Mutating a nanobody against a Halobacteriaceae universal stress protein

The starting design was a 112-residue nanobody that sat against helices and loops of a universal stress protein from Halobacteriaceae, using all three CDRs and some framework. Structures and outcomes here were all computed by prediction, and none was measured. Numbering runs sequentially along each chain, without an antibody scheme.

Target: MYDTVLVPTDGGDAAADGVEHAFDLAAAHDASVHVLSVAAPGMETVAIGGGSVGSMAAANQAASERTADEVVAAAEERGIEATRSVESGLPHRVILSHVRRHDADVVVMGTHGRTGITRALTGSVTERVIRHADVPVIAVRAQD

Starting nanobody: EVQLVESGGGLVQAGGSLRLSCVASGIDDDLDFMAWYRQPPGNERDWVATILYDETLYADSVKGRFTVSRDNAKNTLYLQMNSLEPEDTATYYCWDFEKDIWGQGTLVTVSS

A model of the two together, with the target as the first chain:
């Protein structure tokens, strides 16, 4: 039985598929949703430029907050209780910390399908979450 | 406390090979955010190679000759350097760019 569903989102297509699945799961189990927006832009640029991850991620704070608010609004339109967090950082680490912080029972997250230039990075985040999470992880594959 | 310690540097003839190691202590994860930089004598540090999650990236000057890898069971990052040239002479540093921690470096000298 699920009481709290954690749904990470970055506003991308794969994240949208995860959100829709999380809403369906929450409705079926009368669970609440915690929406987590992670602000993690351009990791390749940080690595090559010699700058810190924190300075690059902070630039996307406002967009991340807007994304989180939109998902909460969508949940409320469907009668699903939702809360949200916005945090900058490395996606898999932020996701894992929020599983513990919010006592999430399940993580629902999307992956890219066969296309998309960020497919490898999105899959790597999902794989790390699956490997390290202490709760079930539902990976939702996007279709082209 | 997280520390990075490079080793494996030394003197090698042009055309030779060398493998550098960077042992990470105090790291309890997958070494997903690691890079190699080098500082030629009298110059600034130059980017060499990066591991970002499961992706590897290389500077044009080393593509096809250098390979970065890791062994998470040993908390160790590697740089395999083949077909070495005198221009590869530098102090090589590993960098955890998530934690912003550098090693102290290991000297590689390539003689002609």
């Amino acid at each position: 039985m699920y009481d709290t569903v954690l749904v990470p989102t970055d506003g991308g297509d794969a994240a949208a598929d995860g959100v829709e699945h999380a809403f369906d799961l929450a409705a079926a189990h009368d669970a609440s949703v915690h929406v987590l927006s992670v602000a993690a832009p351009g990791m390749e640029t940080v690595a090559i430029g010699g700058g810190s991850v924190g300075s690059m991620a902070a630039a996307n704070q406002a967009a991340s907050e807007r994304t989180a608010d939109e998902v909460v609004a969508a949940a409320e339109e469907r009668g699903i209780e939702a809360t949200r967090s916005v945090e900058s950082g490395l996606p898999h680490r932020v996701i894992l910390s929020h599983v513990r912080r919010h006592d999430a029972d399940v993580v629902v997250m999307g992956t890219h399908g066969r296309t998309g230039i960020t497919r490898a990075l999105t899959g790597s985040v999902t794989e790390r979450v699956i490997r390290h999470a202490d709760v079930p992880v539902i990976a939702v594959r996007a279709q082209d | 406390e997280v520390q990075l310690v490079e080793s494996g540097g030394g003197l090698v003839q042009a055309g030779g090979s060398l493998r550098l190691s960077c042992v990470a202590s105090g790291i309890d994860d997958d070494l997903d955010f690691m890079a190699w930089y080098r500082q030629p004598p009298g110059n600034e540090r130059d980017w060499v190679a990066t591991i970002l999650y499961d992706e590897t990236l290389y500077a044009d000057s080393v593509k096809g000759r250098f390979t970065v890898s890791r062994d998470n069971a040993k908390n160790t990052l590697y740089l395999q350097m083949n077909s070495l040239e005198p221009e590869d002479t530098a102090t090589y540093y590993c960098w955890d760019f998530e934690k912003d921690i550098w090693g102290q470096g290991t000297l590689v000298t390539v003689s002609s």

One side of the interface was charged. The binder's D29 and E98 paired with target R93, while its D30, D32 and D54 paired with target R128. In CDR2, Y53 lay against target H92, S124, V125 and R128 and hydrogen bonded to H92. On the greasier side, binder F33 touched target L90, and framework W47 touched target I48. This design was the first lead.

The first variant combined D30G, Y53F and E98Y, and predicted binding was much weaker. The model could not place it reliably. The old side chains had supplied salt bridges to target R93, R128 and R131 and hydrogen bonds to H92 and H132, none of which the replacements could reproduce. The loss could not be assigned to one mutation.

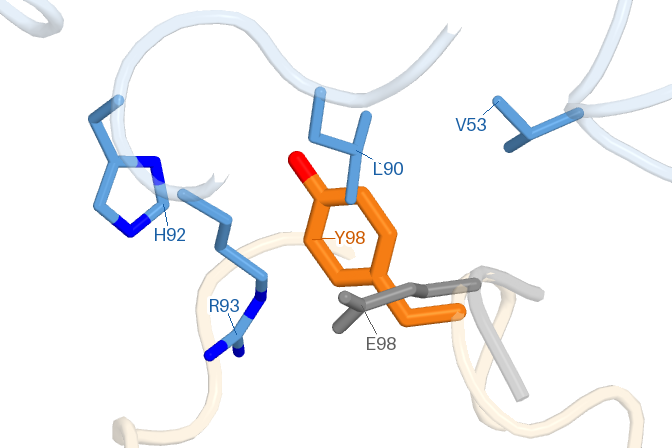
E98Y overlaid on the earlier pose near target L90, H92 and R93, with the old side chain gray, the new one orange and target residues blue. Only one of the repeated predictions is pictured each time, with dashes for its possible hydrogen bonds; the description keeps to bonds found in a majority of the models.

With D54W alone, predicted binding was weaker. The aspartate had hydrogen bonded to target S124 and paired with R128. No dependable pose emerged, but a bulky, neutral indole was presumably a poor substitute at this polar spot.

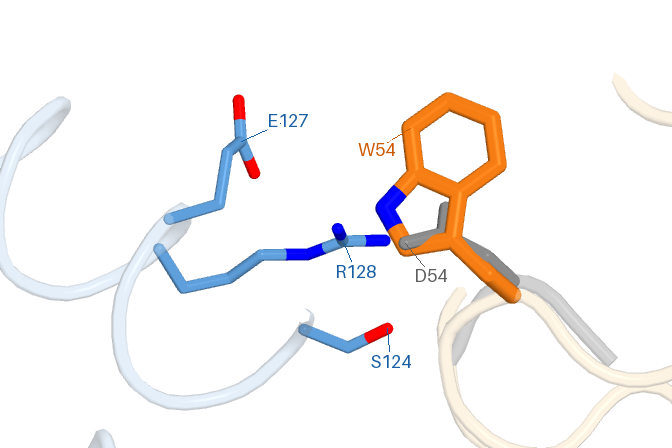
D54W superimposed on the earlier pose, beside target S124, E127 and R128.

D30N, F33N and Y53K together made predicted binding much weaker, with the placement uncertain. They removed an acid and two rings that had touched target H92, and introduced a positive charge where the tyrosine had met target R128. Any of these could have hurt.

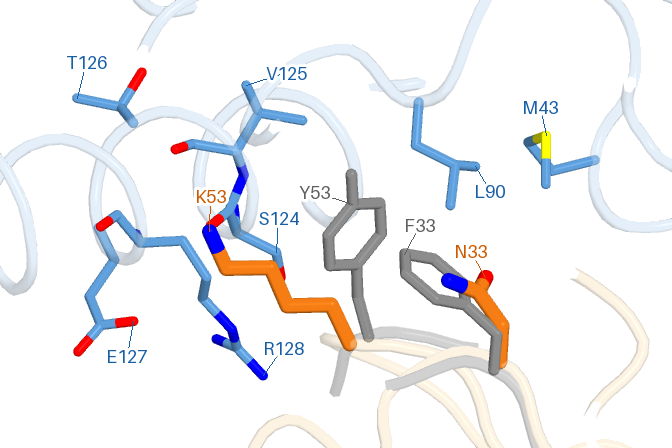
Y53K and F33N laid onto the earlier pose, with target residues including L90, S124 and R128.

F33W, in CDR1, gave stronger predicted binding. Phenylalanine had touched target L90 and H92, whereas tryptophan kept L90 and reached P41. The nanobody shifted, bringing its W47, Y53 and L57 against target A47, L90 and V46 respectively, while its T50 and F97 left A47. The larger ring probably suited this nonpolar patch better. This became the current lead.

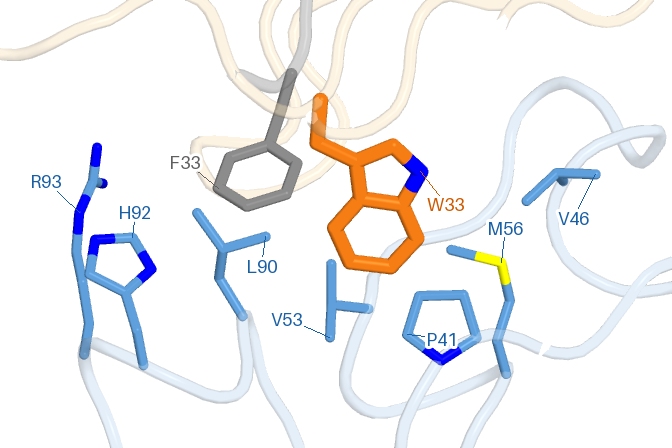
F33W among target residues including P41, V46, L90 and H92.

Y53D on that lead left predicted binding much weaker. The tyrosine had contacted target L90, P91, H92, L121, S124, V125 and R128, hydrogen bonding to both the backbone and side chain of H92. The variant had no trustworthy pose. An acid near R128 might sound attractive, but aspartate was likely too short and polar to cover that surface.

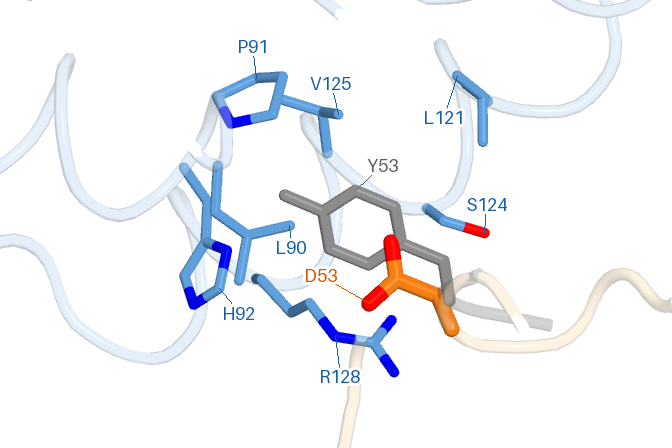
Y53D overlaid on the earlier pose, near target P91, H92, V125 and R128.

After D32T, predicted binding was weaker. Threonine touched target L90 and H92 but gave up the salt bridge to R128. The binder's D54 also lost its bridge to that arginine, and Y53 left target L90. The added packing, including binder W33 against target V46, apparently did not make up for this.

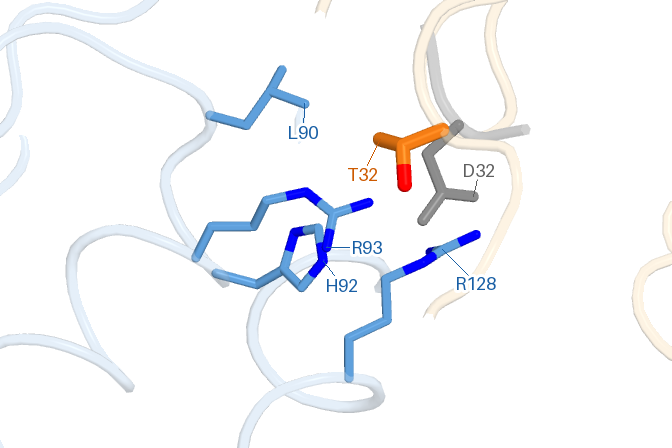
D32T with target L90, H92, R93 and R128.

The next variant carried D29Q, D32E and L52Y, and its predicted binding was stronger. Q29 gave up the salt bridge to target R93 and found no lasting partner. The longer E32 kept the bridge to R128 and also touched L90. At binder position 52, leucine's contacts with target P41, V46 and L121 gave way to tyrosine's with P91 and I117, plus a hydrogen bond to the A120 backbone.

The pose moved too: binder T50 met target M43, and binder Y37 traded its hydrogen bond to the I48 backbone for contact with G50. E32 and Y52 were plausible contributors, though neither was tested alone. All three mutations were carried into the current lead.

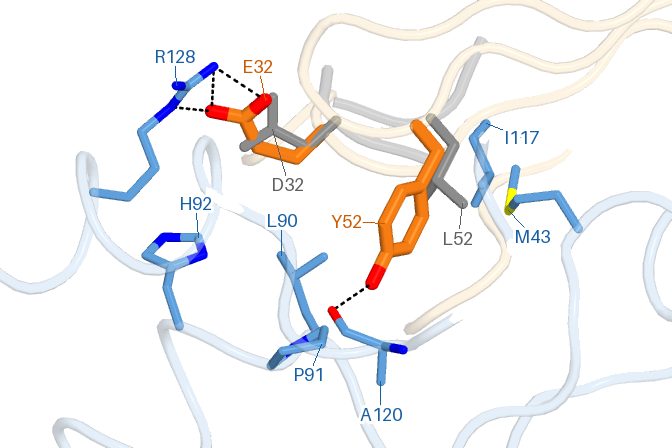
L52Y and D32E, with target residues including L90, P91, I117, A120 and R128.

For Y53D with F97G and E98D, predicted binding was much weaker, and the pose was unreliable. Besides losing the tyrosine, this variant removed a CDR3 ring that had touched target V46, V53 and M56 and shortened an acid paired with target R93. Y53D had been damaging alone, so the other two were hard to judge.

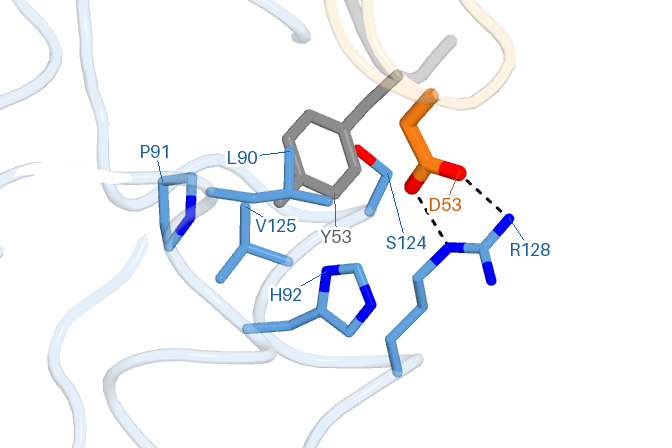
Y53D surrounded by target L90, P91, H92, S124, V125 and R128.

D28S, Y53K and D100S also produced much weaker predicted binding. In the lead, D28 had paired with target R93 and D100 had touched target S52. The model found no convincing arrangement, but losing two acids and adding a lysine probably made a poor match for the target's arginines, on top of the missing ring.

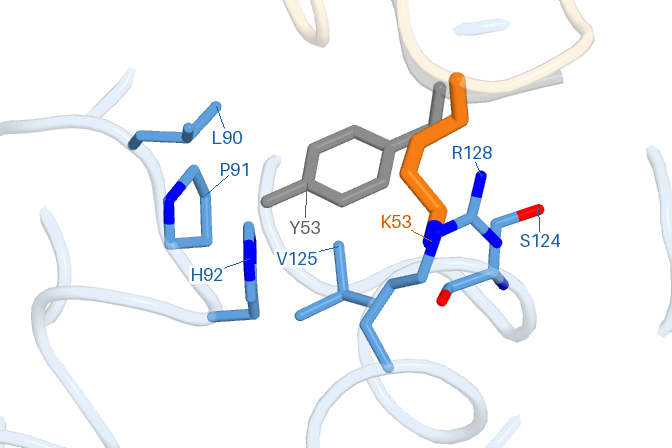
Y53K placed on the earlier pose, near target H92, S124, V125 and R128.

With E32R, D54L and T56L, predicted binding became much weaker, and no firm placement resulted. T56 had only grazed target I117. The likelier problem was that both acids paired with target R128 were gone, one replaced by a like charge.

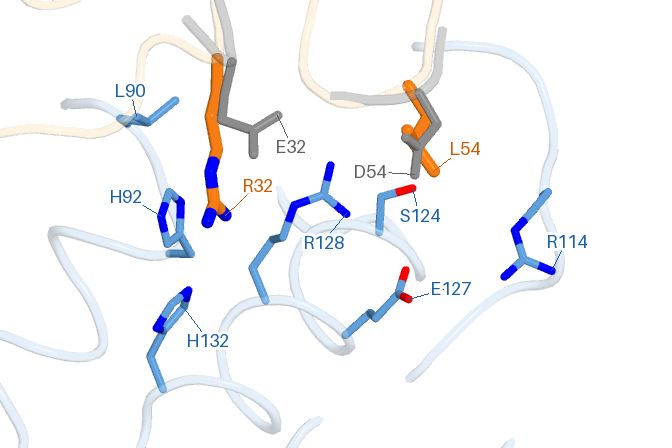
E32R and D54L overlaid on the earlier pose, with target residues including L90, S124 and R128.

Y53L alone gave weaker predicted binding. Leucine still touched target L90, S124 and R128, but lost P91, V125 and all contact with H92. The binder's Y52 also lost its hydrogen bond to target A120, although Q29 and the D30 backbone gained bonds to target R93. A hydrophobic side chain seemed able to do only part of the tyrosine's job.

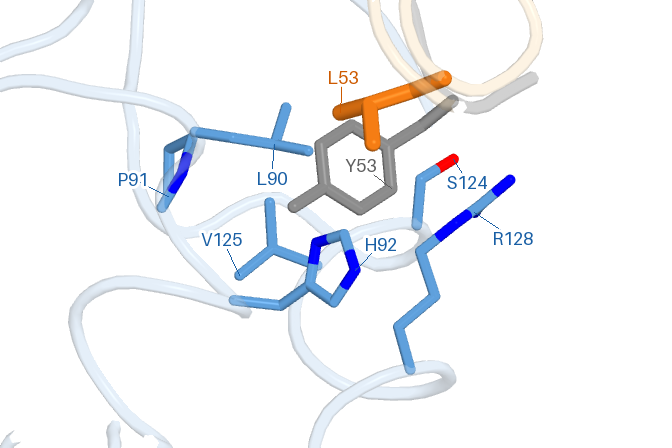
L53 and the tyrosine it replaced in Y53L, beside target L90, H92, S124 and R128.

Y53S made predicted binding much weaker, leaving the pose unresolved. Serine retained a hydroxyl but had neither the ring's surface nor its reach toward target H92. Together with the leucine and aspartate results, this suggested that nonpolar bulk mattered here.

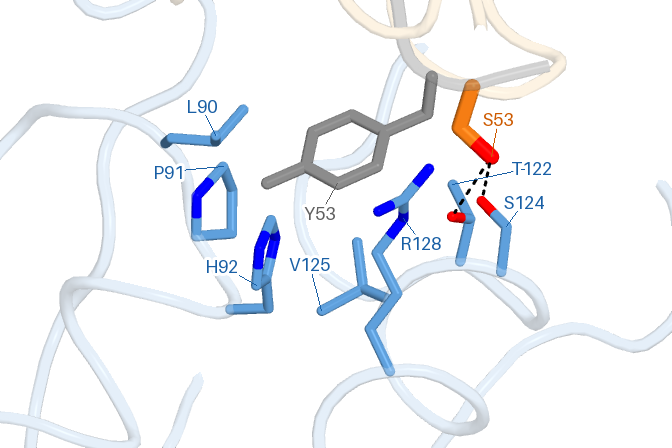
Y53S with target residues including P91, H92, S124 and V125.

D30V, E32T and Y53M were tried together, and predicted binding was much weaker. The model could not settle on a placement. Methionine offered nonpolar bulk, but the variant removed the side chains at 30 and 53 that had hydrogen bonded to target H92, along with the E32 bridge to target R128.

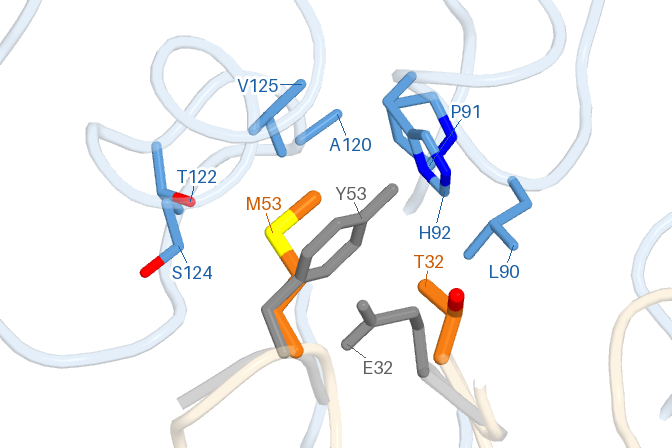
Y53M and E32T superimposed on the earlier pose, near target L90, H92, S124 and V125.

Under E32Q, W33F and D54Y, predicted binding was much weaker, again without a credible pose. Both acids facing target R128 were neutralized, and the ring that had touched target A40, M43 and L90 shrank. Glutamine kept glutamate's shape without its charge, but this combination could not isolate that difference.

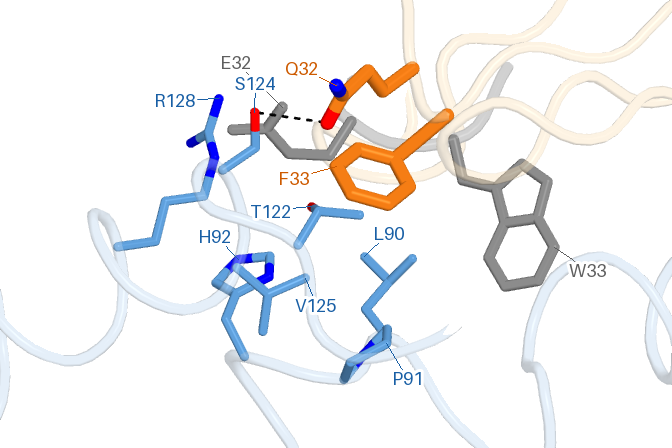
W33F and E32Q, with target residues including L90, H92 and R128.

W33Y, F97W and K99Y gave stronger predicted binding. Y33 hydrogen bonded to the target backbone at P41, G42 and M43 and lay against P41 and V46. W97 left the phenylalanine's partners, target V46, V53 and M56, for A40, P41 and G89. Y99 made no persistent contact, but replaced a positive charge close to target R93.

Elsewhere, binder Q29 and the D30 backbone gained hydrogen bonds to R93, while binder Y52 and E55 lost target I117. Backbone bonding, ring packing and reduced repulsion could each have helped. All three mutations were kept.

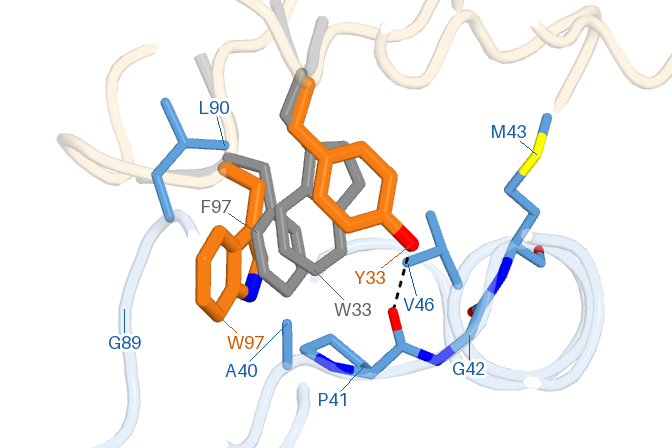
W33Y and F97W beside target A40, P41, G42, M43, V46, G89 and L90.

That variant was the best overall, differing from the start by D29Q, D32E, F33Y, L52Y, F97W and K99Y. Its predicted binding was much stronger than the starting design's, with moderate confidence in the interface.

Final nanobody: EVQLVESGGGLVQAGGSLRLSCVASGIDQDLEYMAWYRQPPGNERDWVATIYYDETLYADSVKGRFTVSRDNAKNTLYLQMNSLEPEDTATYYCWDWEYDIWGQGTLVTVSS

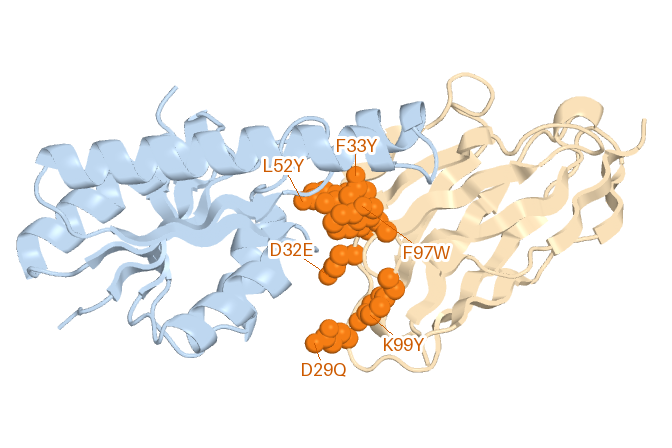
The whole final complex, with the target pale blue, the binder pale orange and side chains that differ from the start as orange spheres.

For this target, the predictions most clearly favored tyrosine at binder position 53, covering the surface around target P91, H92 and V125 and hydrogen bonding to H92. They also favored acids at binder positions 32 and 54 to meet target R128. E98 kept its pairing with target R93 in every lead, though it was never changed alone.

Near target P41, the predictions favored aromatic rings: tryptophan over phenylalanine at binder position 33, and later Y33 together with W97. Binder Y52 added a hydrogen bond to the target's A120 backbone, although its benefit, like that of Y33 and W97, was seen only in combination. The things to avoid were replacing Y53, especially with a small polar residue, removing the acids facing R128, and probably putting positive charge near target R93 or R128.